Client: The target is a DUF3630 domain-containing protein from Pseudoalteromonas.

Its sequence is: MTIIEYHHTHQCIIITPVEPPHDEDFELWSRLFLHHNEITINEYSAGADRHQLRFTYQQQTFNLNFEHYSQSIWINGEGHDAEHLLAALTFYLS

The starting minibinder, 86 residues long, is: SIKIWTIIVELNVEPLKNGLYKVYFAIKAKSVKEWKLERIVNEEELKKLVKFIQNVFHGYHFTVTVEYGPGPKAGLLITIKAVKIQ

Here is the predicted structure of the unmutated complex.
Amino acid sequence: MTIIEYHHTHQCIIITPVEPPHDEDFELWSRLFLHHNEITINEYSAGADRHQLRFTYQQQTFNLNFEHYSQSIWINGEGHDAEHLLAALTFYLS
Amino acid sequence: SIKIWTIIVELNVEPLKNGLYKVYFAIKAKSVKEWKLERIVNEEELKKLVKFIQNVFHGYHFTVTVEYGPGPKAGLLITIKAVKIQ
């Protein structure tokens, strides 16, 4: 079972899948994970250390991030209005 | 009212030489723009890829089915259908 946890102190959502996706699989994984009626996927970028998928939920912009070294997956909001929606987004994804 | 949400992942598997396959991905959903991805895999990697896609839906209250059928160029079509009632 994938675990989705809101962390108020750090203003992020931590995502722990049953098995972390391999680096080459993250784009596929993230597009499937975020495939919901109220989510619009905007763009995907891959860097040397990090992959990022930018998306819209309730008119605010968020990033789903993957960091290679730690195999960490988390969502952050772009700005205070987005951050105020993180708890609601956590519930929506769960 | 009851809402039904369906994701269909289609893997079009074209055989190549030396035990390799070219896999083309399509994600079909109610209102999502189609996105293309392709990979070259061997048989073991293909099996792991199908299992990986099934596992993405684990814990999201989806009912997931896998169907196999004839694909293009005497290949294979693998359809992974995930259904959620909201």
């Amino acid at each position: 079972m994938t675990i989705i946890e809101y962390h108020h102190t750090h203003q992020c959502i931590i995502i722990t899948p049953v098995e972390p996706p391999h680096d080459e699989d993250f784009e596929l994984w993230s597009r499937l994970f975020l495939h919901h009626n109220e989510i619009t996927i905007n763009e995907y970028s891959a860097g040397a250390d990090r992959h990022q998928l930018r998306f819209t939920y309730q008119q605010q912009t968020f990033n789903l991030n993957f960091e290679h070294y730690s195999q960490s997956i988390w969502i952050n909001g772009e700005g205070h209005d987005a951050e105020h929606l993180l708890a609601a987004l956590t519930f929506y994804l769960s | 009212s009851i809402k039904i949400w369906t994701i269909i992942v289609e893997l079009n598997v074209e055989p190549l030489k030396n035990g390799l396959y070219k896999v083309y991905f399509a994600i079909k959903a109610k209102s999502v723009k189609e996105w293309k991805l392709e990979r070259i895999v061997n048989e073991e990697e293909l099996k792991k890829l199908v299992k990986f896609i099934q596992n993405v839906f684990h814990g999201y209250h989806f009912t997931v089915t896998v169907e196999y059928g004839p694909g293009p160029k005497a290949g294979l079509l693998i359809t992974i259908k995930a259904v959620k009632i909201q």

What site does it cover?

Consultant: Mainly a target helix and the loop after it. The helix offers hydrophobic Leu28, Trp29, Leu32 and Phe33 beside charged Asp25, Glu27 and Arg31; the loop carries His35, His36 and Asn37. Every structure and outcome here is a computer prediction rather than a measurement.

Client: What does valine in place of binder Ile27 do in the first round?

Consultant: Predicted affinity falls relative to the parent, meaning the best design so far. Ile27, on the second strand, rests against target Leu32. Valine is a carbon shorter and may not reach as well, though the variant has no reliable pose to confirm that.

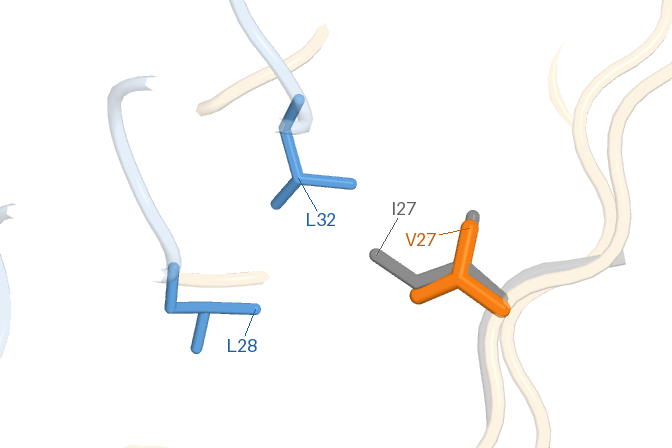
Valine in place of Ile27, overlaid on the parent's pose near target Leu28 and Leu32, with the old side chain gray, the new orange and target residues blue. Throughout, dashed lines are the polar contacts of just the one model drawn; the description keeps to bonds found in a majority of the models.

Client: And aspartate in place of Phe57?

Consultant: That is predicted to impair binding. Phe57, on the binder's helix, also meets target Leu32. The variant cannot be placed with confidence, but burying a charge against leucine would probably be costly.

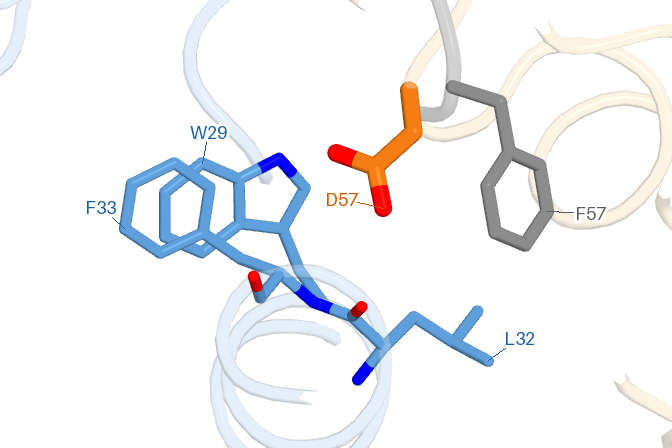
Aspartate in place of Phe57, with target Trp29, Leu32 and Phe33.

Client: What about tyrosine in place of Phe52 with leucine in place of Ile53?

Consultant: Predicted affinity drops. From the binder's helix, Phe52 nestles among target Pro21, Asp25, Leu28 and Trp29, while Ile53 touches target Leu28 and Leu32. An added hydroxyl or shifted branch could spoil that fit, but the new pose is uncertain and neither change is isolated.

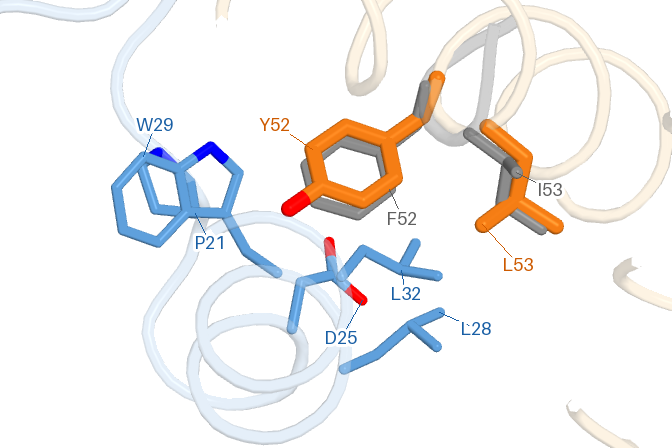
Tyrosine and leucine in place of Phe52 and Ile53, overlaid near target Pro21, Asp25, Leu28, Trp29 and Leu32.

Client: And histidine in place of both Phe52 and Ile53?

Consultant: This pair is also predicted to impair binding. No dependable pose emerges; polar rings plausibly make poor partners for the target's leucines and tryptophan.

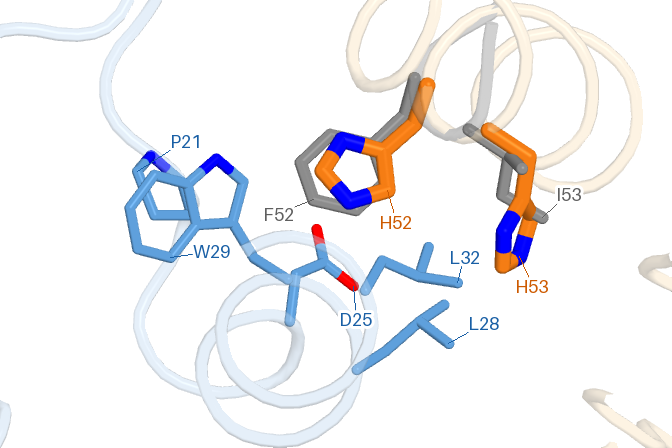
Histidines in place of Phe52 and Ile53, overlaid near target Pro21, Asp25, Leu28, Trp29 and Leu32.

Client: How does asparagine in place of Arg39 fare?

Consultant: Predicted affinity falls. Arg39, on the binder's third strand, forms a salt bridge with target Asp25 and a hydrogen bond to the backbone of target Glu24. Short, neutral asparagine cannot supply that bridge, a likely cost, although its own placement is unresolved.

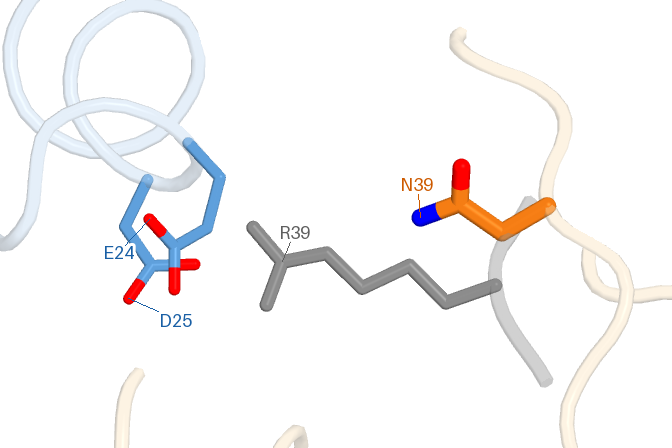
Asparagine in place of Arg39, with target Glu24 and Asp25.

Client: What about arginine in place of Trp35?

Consultant: It is predicted to impair binding, so the start remains the parent. Trp35, also on the third strand, lies against target Glu27, Leu28 and Arg31 and hydrogen-bonds to that glutamate. The variant's pose is unclear, but its new positive charge might repel target Arg31.

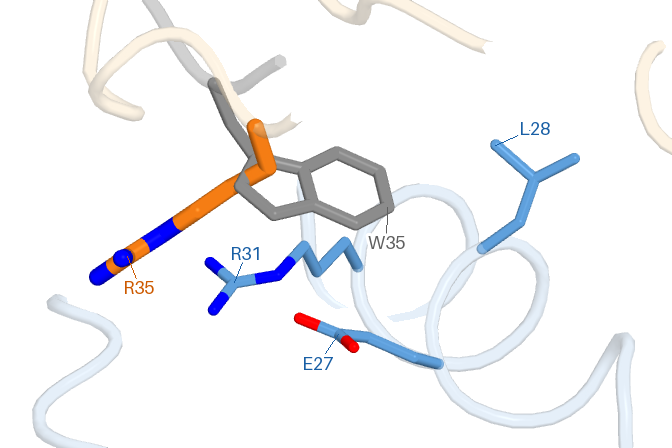
Arginine in place of Trp35, with target Glu27, Leu28 and Arg31.

Client: And glycine in place of Ser31 with glutamate in place of Trp35?

Consultant: Predicted affinity rises sharply, and this becomes the parent. Binder Glu35 trades tryptophan's contacts for a salt bridge with target Arg31 and packing against target Ile41. In the binder's loop, Gly31 grazes target Asn37, where serine had no lasting contact. Binder Val32 gains target His36 and Asn37, while some packing elsewhere disappears. Charge pairing and a more flexible loop may both help; the credit cannot be divided.

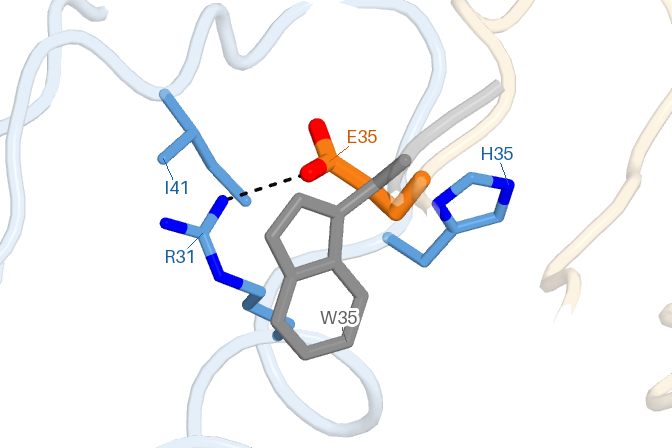
Glutamate in place of Trp35, with the old binder overlaid on the new pose, near target Arg31, His35 and Ile41.

Client: What follows from tyrosine in place of both Val32 and His58?

Consultant: A large fall in predicted affinity. Binder Tyr32 keeps valine's contacts with target His35, His36 and Asn37 and adds a hydrogen bond to the backbone of target Ile39. Binder Tyr58 only brushes target Met1, which histidine rested against. Packing shifts elsewhere, with Glu35 leaving target Ile41, so the larger rings may unsettle the fit.

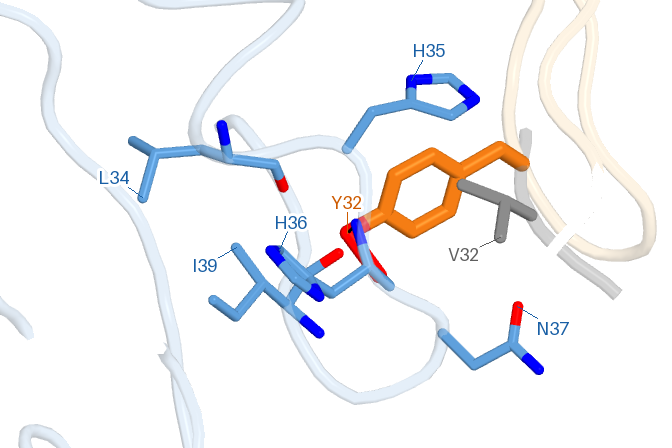
Tyrosine in place of Val32, with target Leu34, His35, His36, Asn37 and Ile39.

Client: How about leucine in place of Gly31 with tyrosine in place of Phe52?

Consultant: Together they are predicted to impair binding severely. The parent's Gly31 skims target Asn37 and its Phe52 sits against the target helix; the variant has no trustworthy pose. Both designs containing Tyr52 lose ground, which casts suspicion on the hydroxyl, but leucine could also restrict the binder's loop.

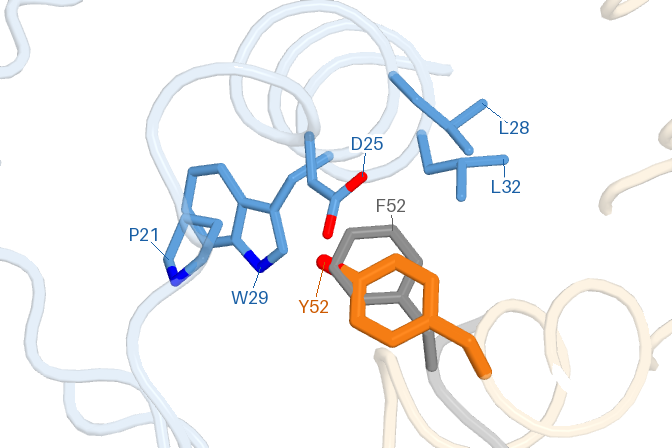
Tyrosine in place of Phe52, with target Pro21, Asp25, Leu28, Trp29 and Leu32.

Client: And threonine in place of Phe52 with leucine in place of Ile53?

Consultant: Predicted affinity falls steeply. Binder Thr52 hydrogen-bonds to target Asp25 but gives up the ring's contacts with Pro21, Leu28 and Trp29. Binder Leu53 touches target Leu28 instead of Leu32, which binder Phe57 also loses. The hydrogen bond apparently cannot repay so much hydrophobic packing.

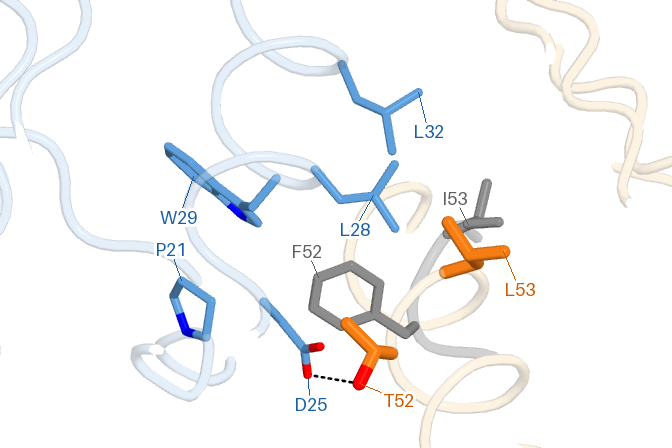
Threonine and leucine in place of Phe52 and Ile53, with target Pro21, Asp25, Leu28, Trp29 and Leu32.

Client: What does histidine in place of Val32 do?

Consultant: It is predicted to impair binding greatly. The histidine hydrogen-bonds to target His35 and the backbone of target His36 and Ile39, but loses valine's contact with Asn37. Binder Ile27 and Val56 also part from target Arg31 and Phe33, respectively. As with tyrosine, a larger polar ring seems to suit this spot less than compact valine, despite the added bonds.

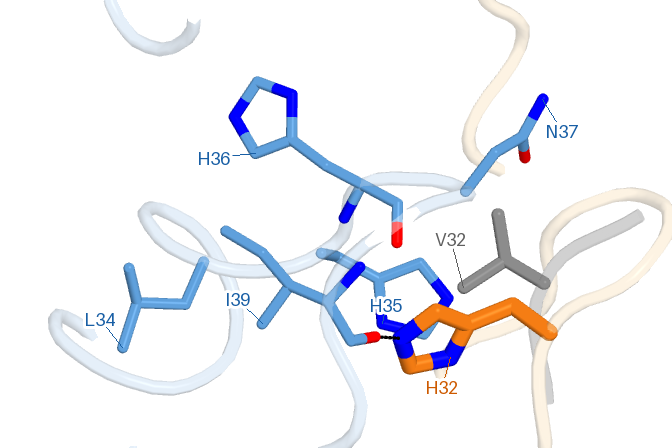
Histidine in place of Val32, with target Leu34, His35, His36, Asn37 and Ile39.

Client: And glutamine in place of Glu35 with isoleucine in place of Phe57?

Consultant: Predicted affinity declines. Binder Gln35 hydrogen-bonds to target Arg31 and His35, but being neutral, it forfeits the salt bridge. Binder Ile57 finds no stable partner, whereas phenylalanine reached target Leu32. Either loss could be responsible.

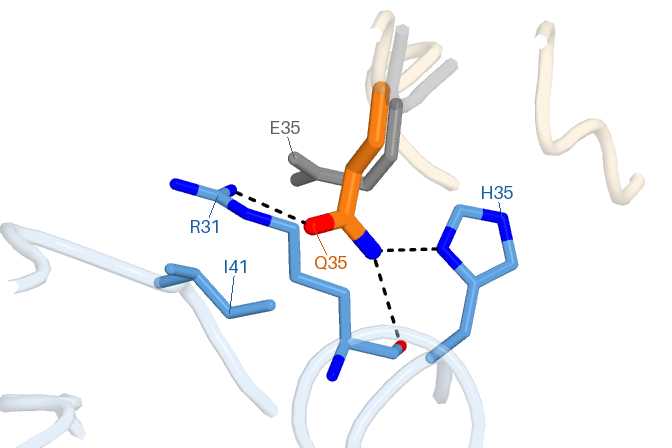
Glutamine in place of Glu35, with target Arg31, His35 and Ile41.

Client: What about glutamate in place of His58?

Consultant: This change is predicted to improve binding and is carried into the parent. On the binder's helix, histidine touched target Met1. Glutamate touches both Met1 and Thr2, hydrogen-bonding to that threonine's side chain and backbone. Its negative charge may also suit the target's nearby amino terminus.

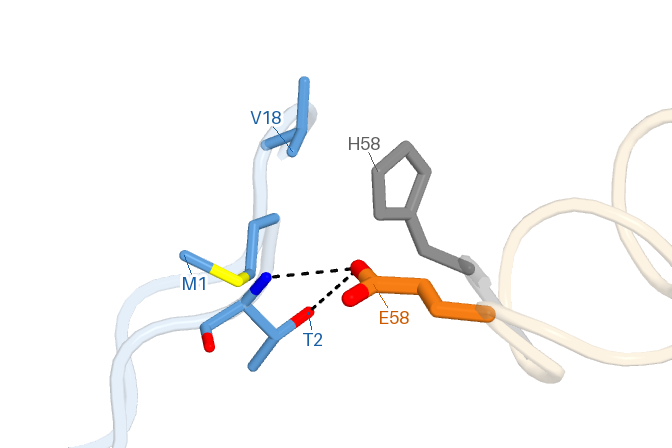
Glutamate in place of His58, with target Met1, Thr2 and Val18.

Client: And lysine in place of that Glu58?

Consultant: Predicted affinity drops sharply. Lysine makes only glancing contact with target Met1, the bonds to target Thr2 vanish, and binder Phe57 leaves target Leu32. That fits a preference for negative over positive charge near the target's amino terminus.

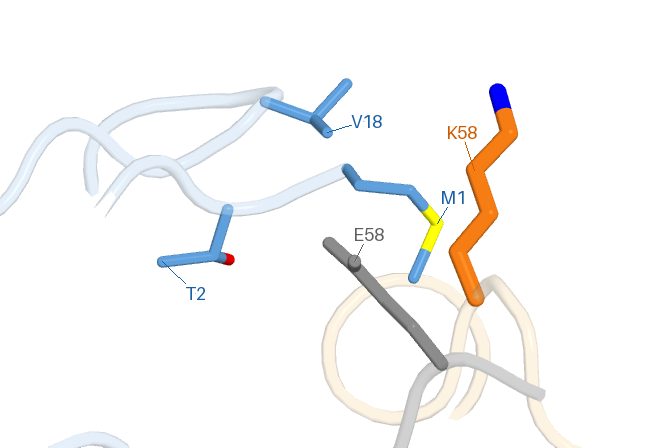
Lysine in place of Glu58, with target Met1, Thr2 and Val18.

Client: How does the round with isoleucine in place of Val56 go?

Consultant: Predicted affinity is essentially unchanged, so the parent keeps valine. This helix position switches from target Leu32 to Trp29. Binder Glu58 loses its bonds to target Thr2, while binder Ile7, Leu37 and Ile53 gain packing. The gains and losses may simply cancel.

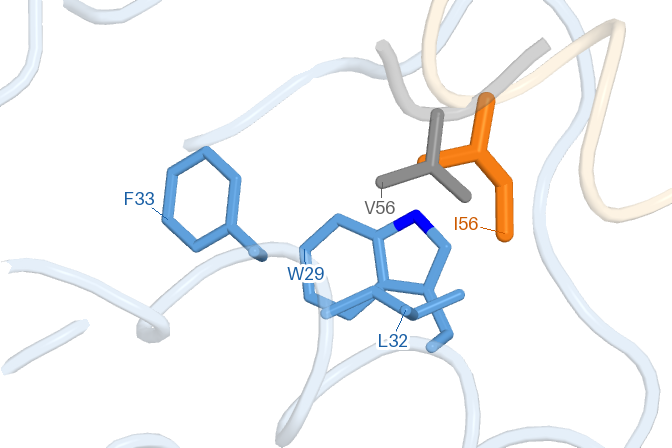
Isoleucine in place of Val56, with target Trp29, Leu32 and Phe33.

Client: What about histidine in place of Ala29 with leucine in place of Glu35?

Consultant: The pair is predicted to impair binding heavily. In the parent, the loop backbone at Ala29 hydrogen-bonds to target His35, and Glu35 pairs with target Arg31. Leucine cannot form that salt bridge and histidine might crowd the loop, but without a credible pose the cause stays open.

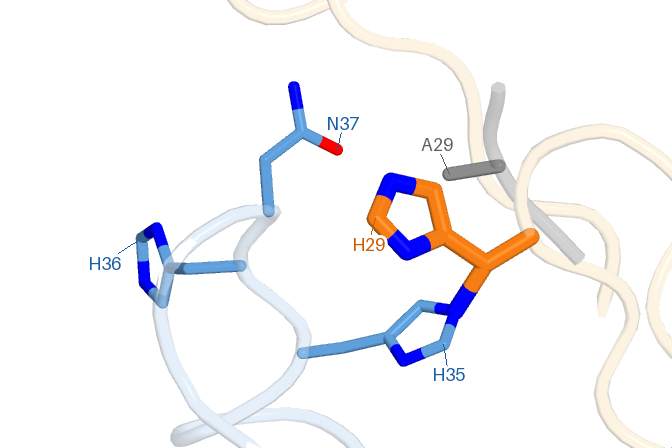
Histidine in place of Ala29, with target His35, His36 and Asn37.

Client: And arginine in place of Lys33 with aspartate in place of Phe52?

Consultant: Predicted affinity falls a long way. Lys33, in the binder's loop, hardly reaches target His35, whereas Phe52 lies against target Asp25, Leu28 and Trp29. Aspartate is the likelier culprit, removing the ring and putting acid beside acid, though the changes come together and the resulting pose is uncertain.

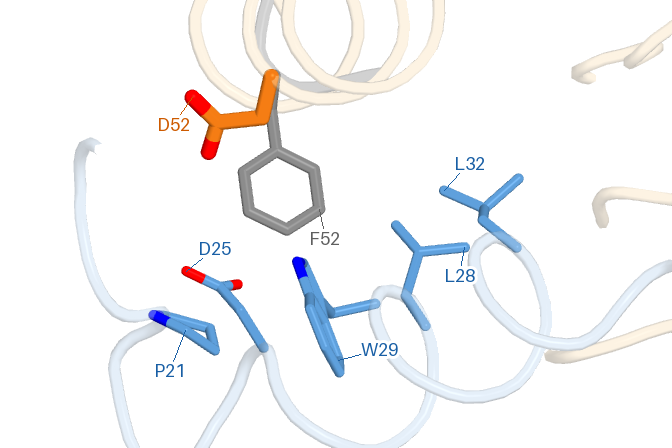
Aspartate in place of Phe52, overlaid near target Pro21, Asp25, Leu28, Trp29 and Leu32.

Client: What does leucine in place of Tyr60 do?

Consultant: Predicted affinity rises, and the change is kept. The parent's Tyr60 has no consistent target contact, while leucine settles against target Thr2 and Phe33, perhaps because it is smaller and wholly nonpolar. Binder Ile7, Leu37 and Ile53 gain packing too. Glu58 loses its hydrogen bonds to target Thr2, so those particular bonds appear dispensable.

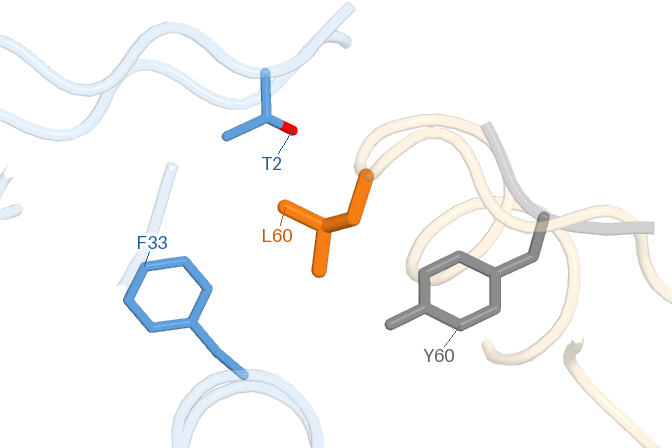
Leucine in place of Tyr60, with the old binder overlaid on the new pose, near target Thr2 and Phe33.

Client: Which design is best overall?

Consultant: That one, with predicted affinity far above the start's. It carries glycine in place of Ser31, glutamate in place of both Trp35 and His58, and leucine in place of Tyr60.

Its sequence is: SIKIWTIIVELNVEPLKNGLYKVYFAIKAKGVKEEKLERIVNEEELKKLVKFIQNVFEGLHFTVTVEYGPGPKAGLLITIKAVKIQ

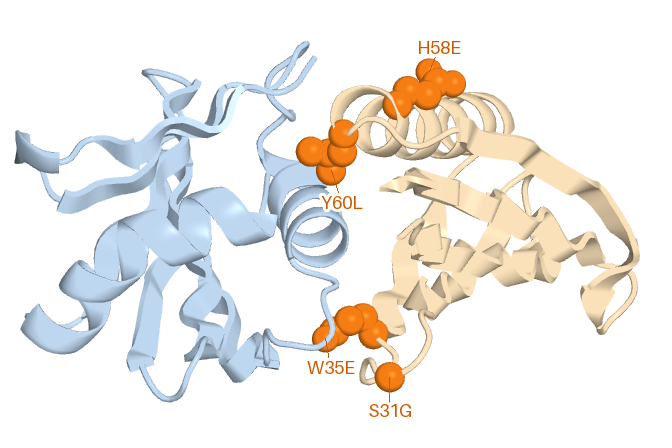
The whole final complex, with the target pale blue, the binder pale orange and side chains differing from the start as orange spheres.

Client: So what does this target want from a binder?

Consultant: The predictions favor a hydrophobic center over the target helix, supplied by binder Phe25, Ile27, Phe52, Ile53, Phe57 and valine or isoleucine at 56, with Leu60 reaching target Phe33. Around it they favor complementary charges: binder Arg39 for target Asp25, Glu35 for target Arg31, and Glu58 toward the target's amino terminus. Against the target loop they favor compact Val32 with Gly31 alongside, though glycine's contribution is never separated from that of Glu35.

They disfavor shortening binder Ile27 or Arg39, positive charge at 35 or 58, aspartate at 57 and bulky polar rings at 32. Polar replacements for Phe52 also look unfavorable, although each comes with another change. Throughout, added hydrogen bonds are a poor trade in these predictions when they cost hydrophobic packing or a salt bridge.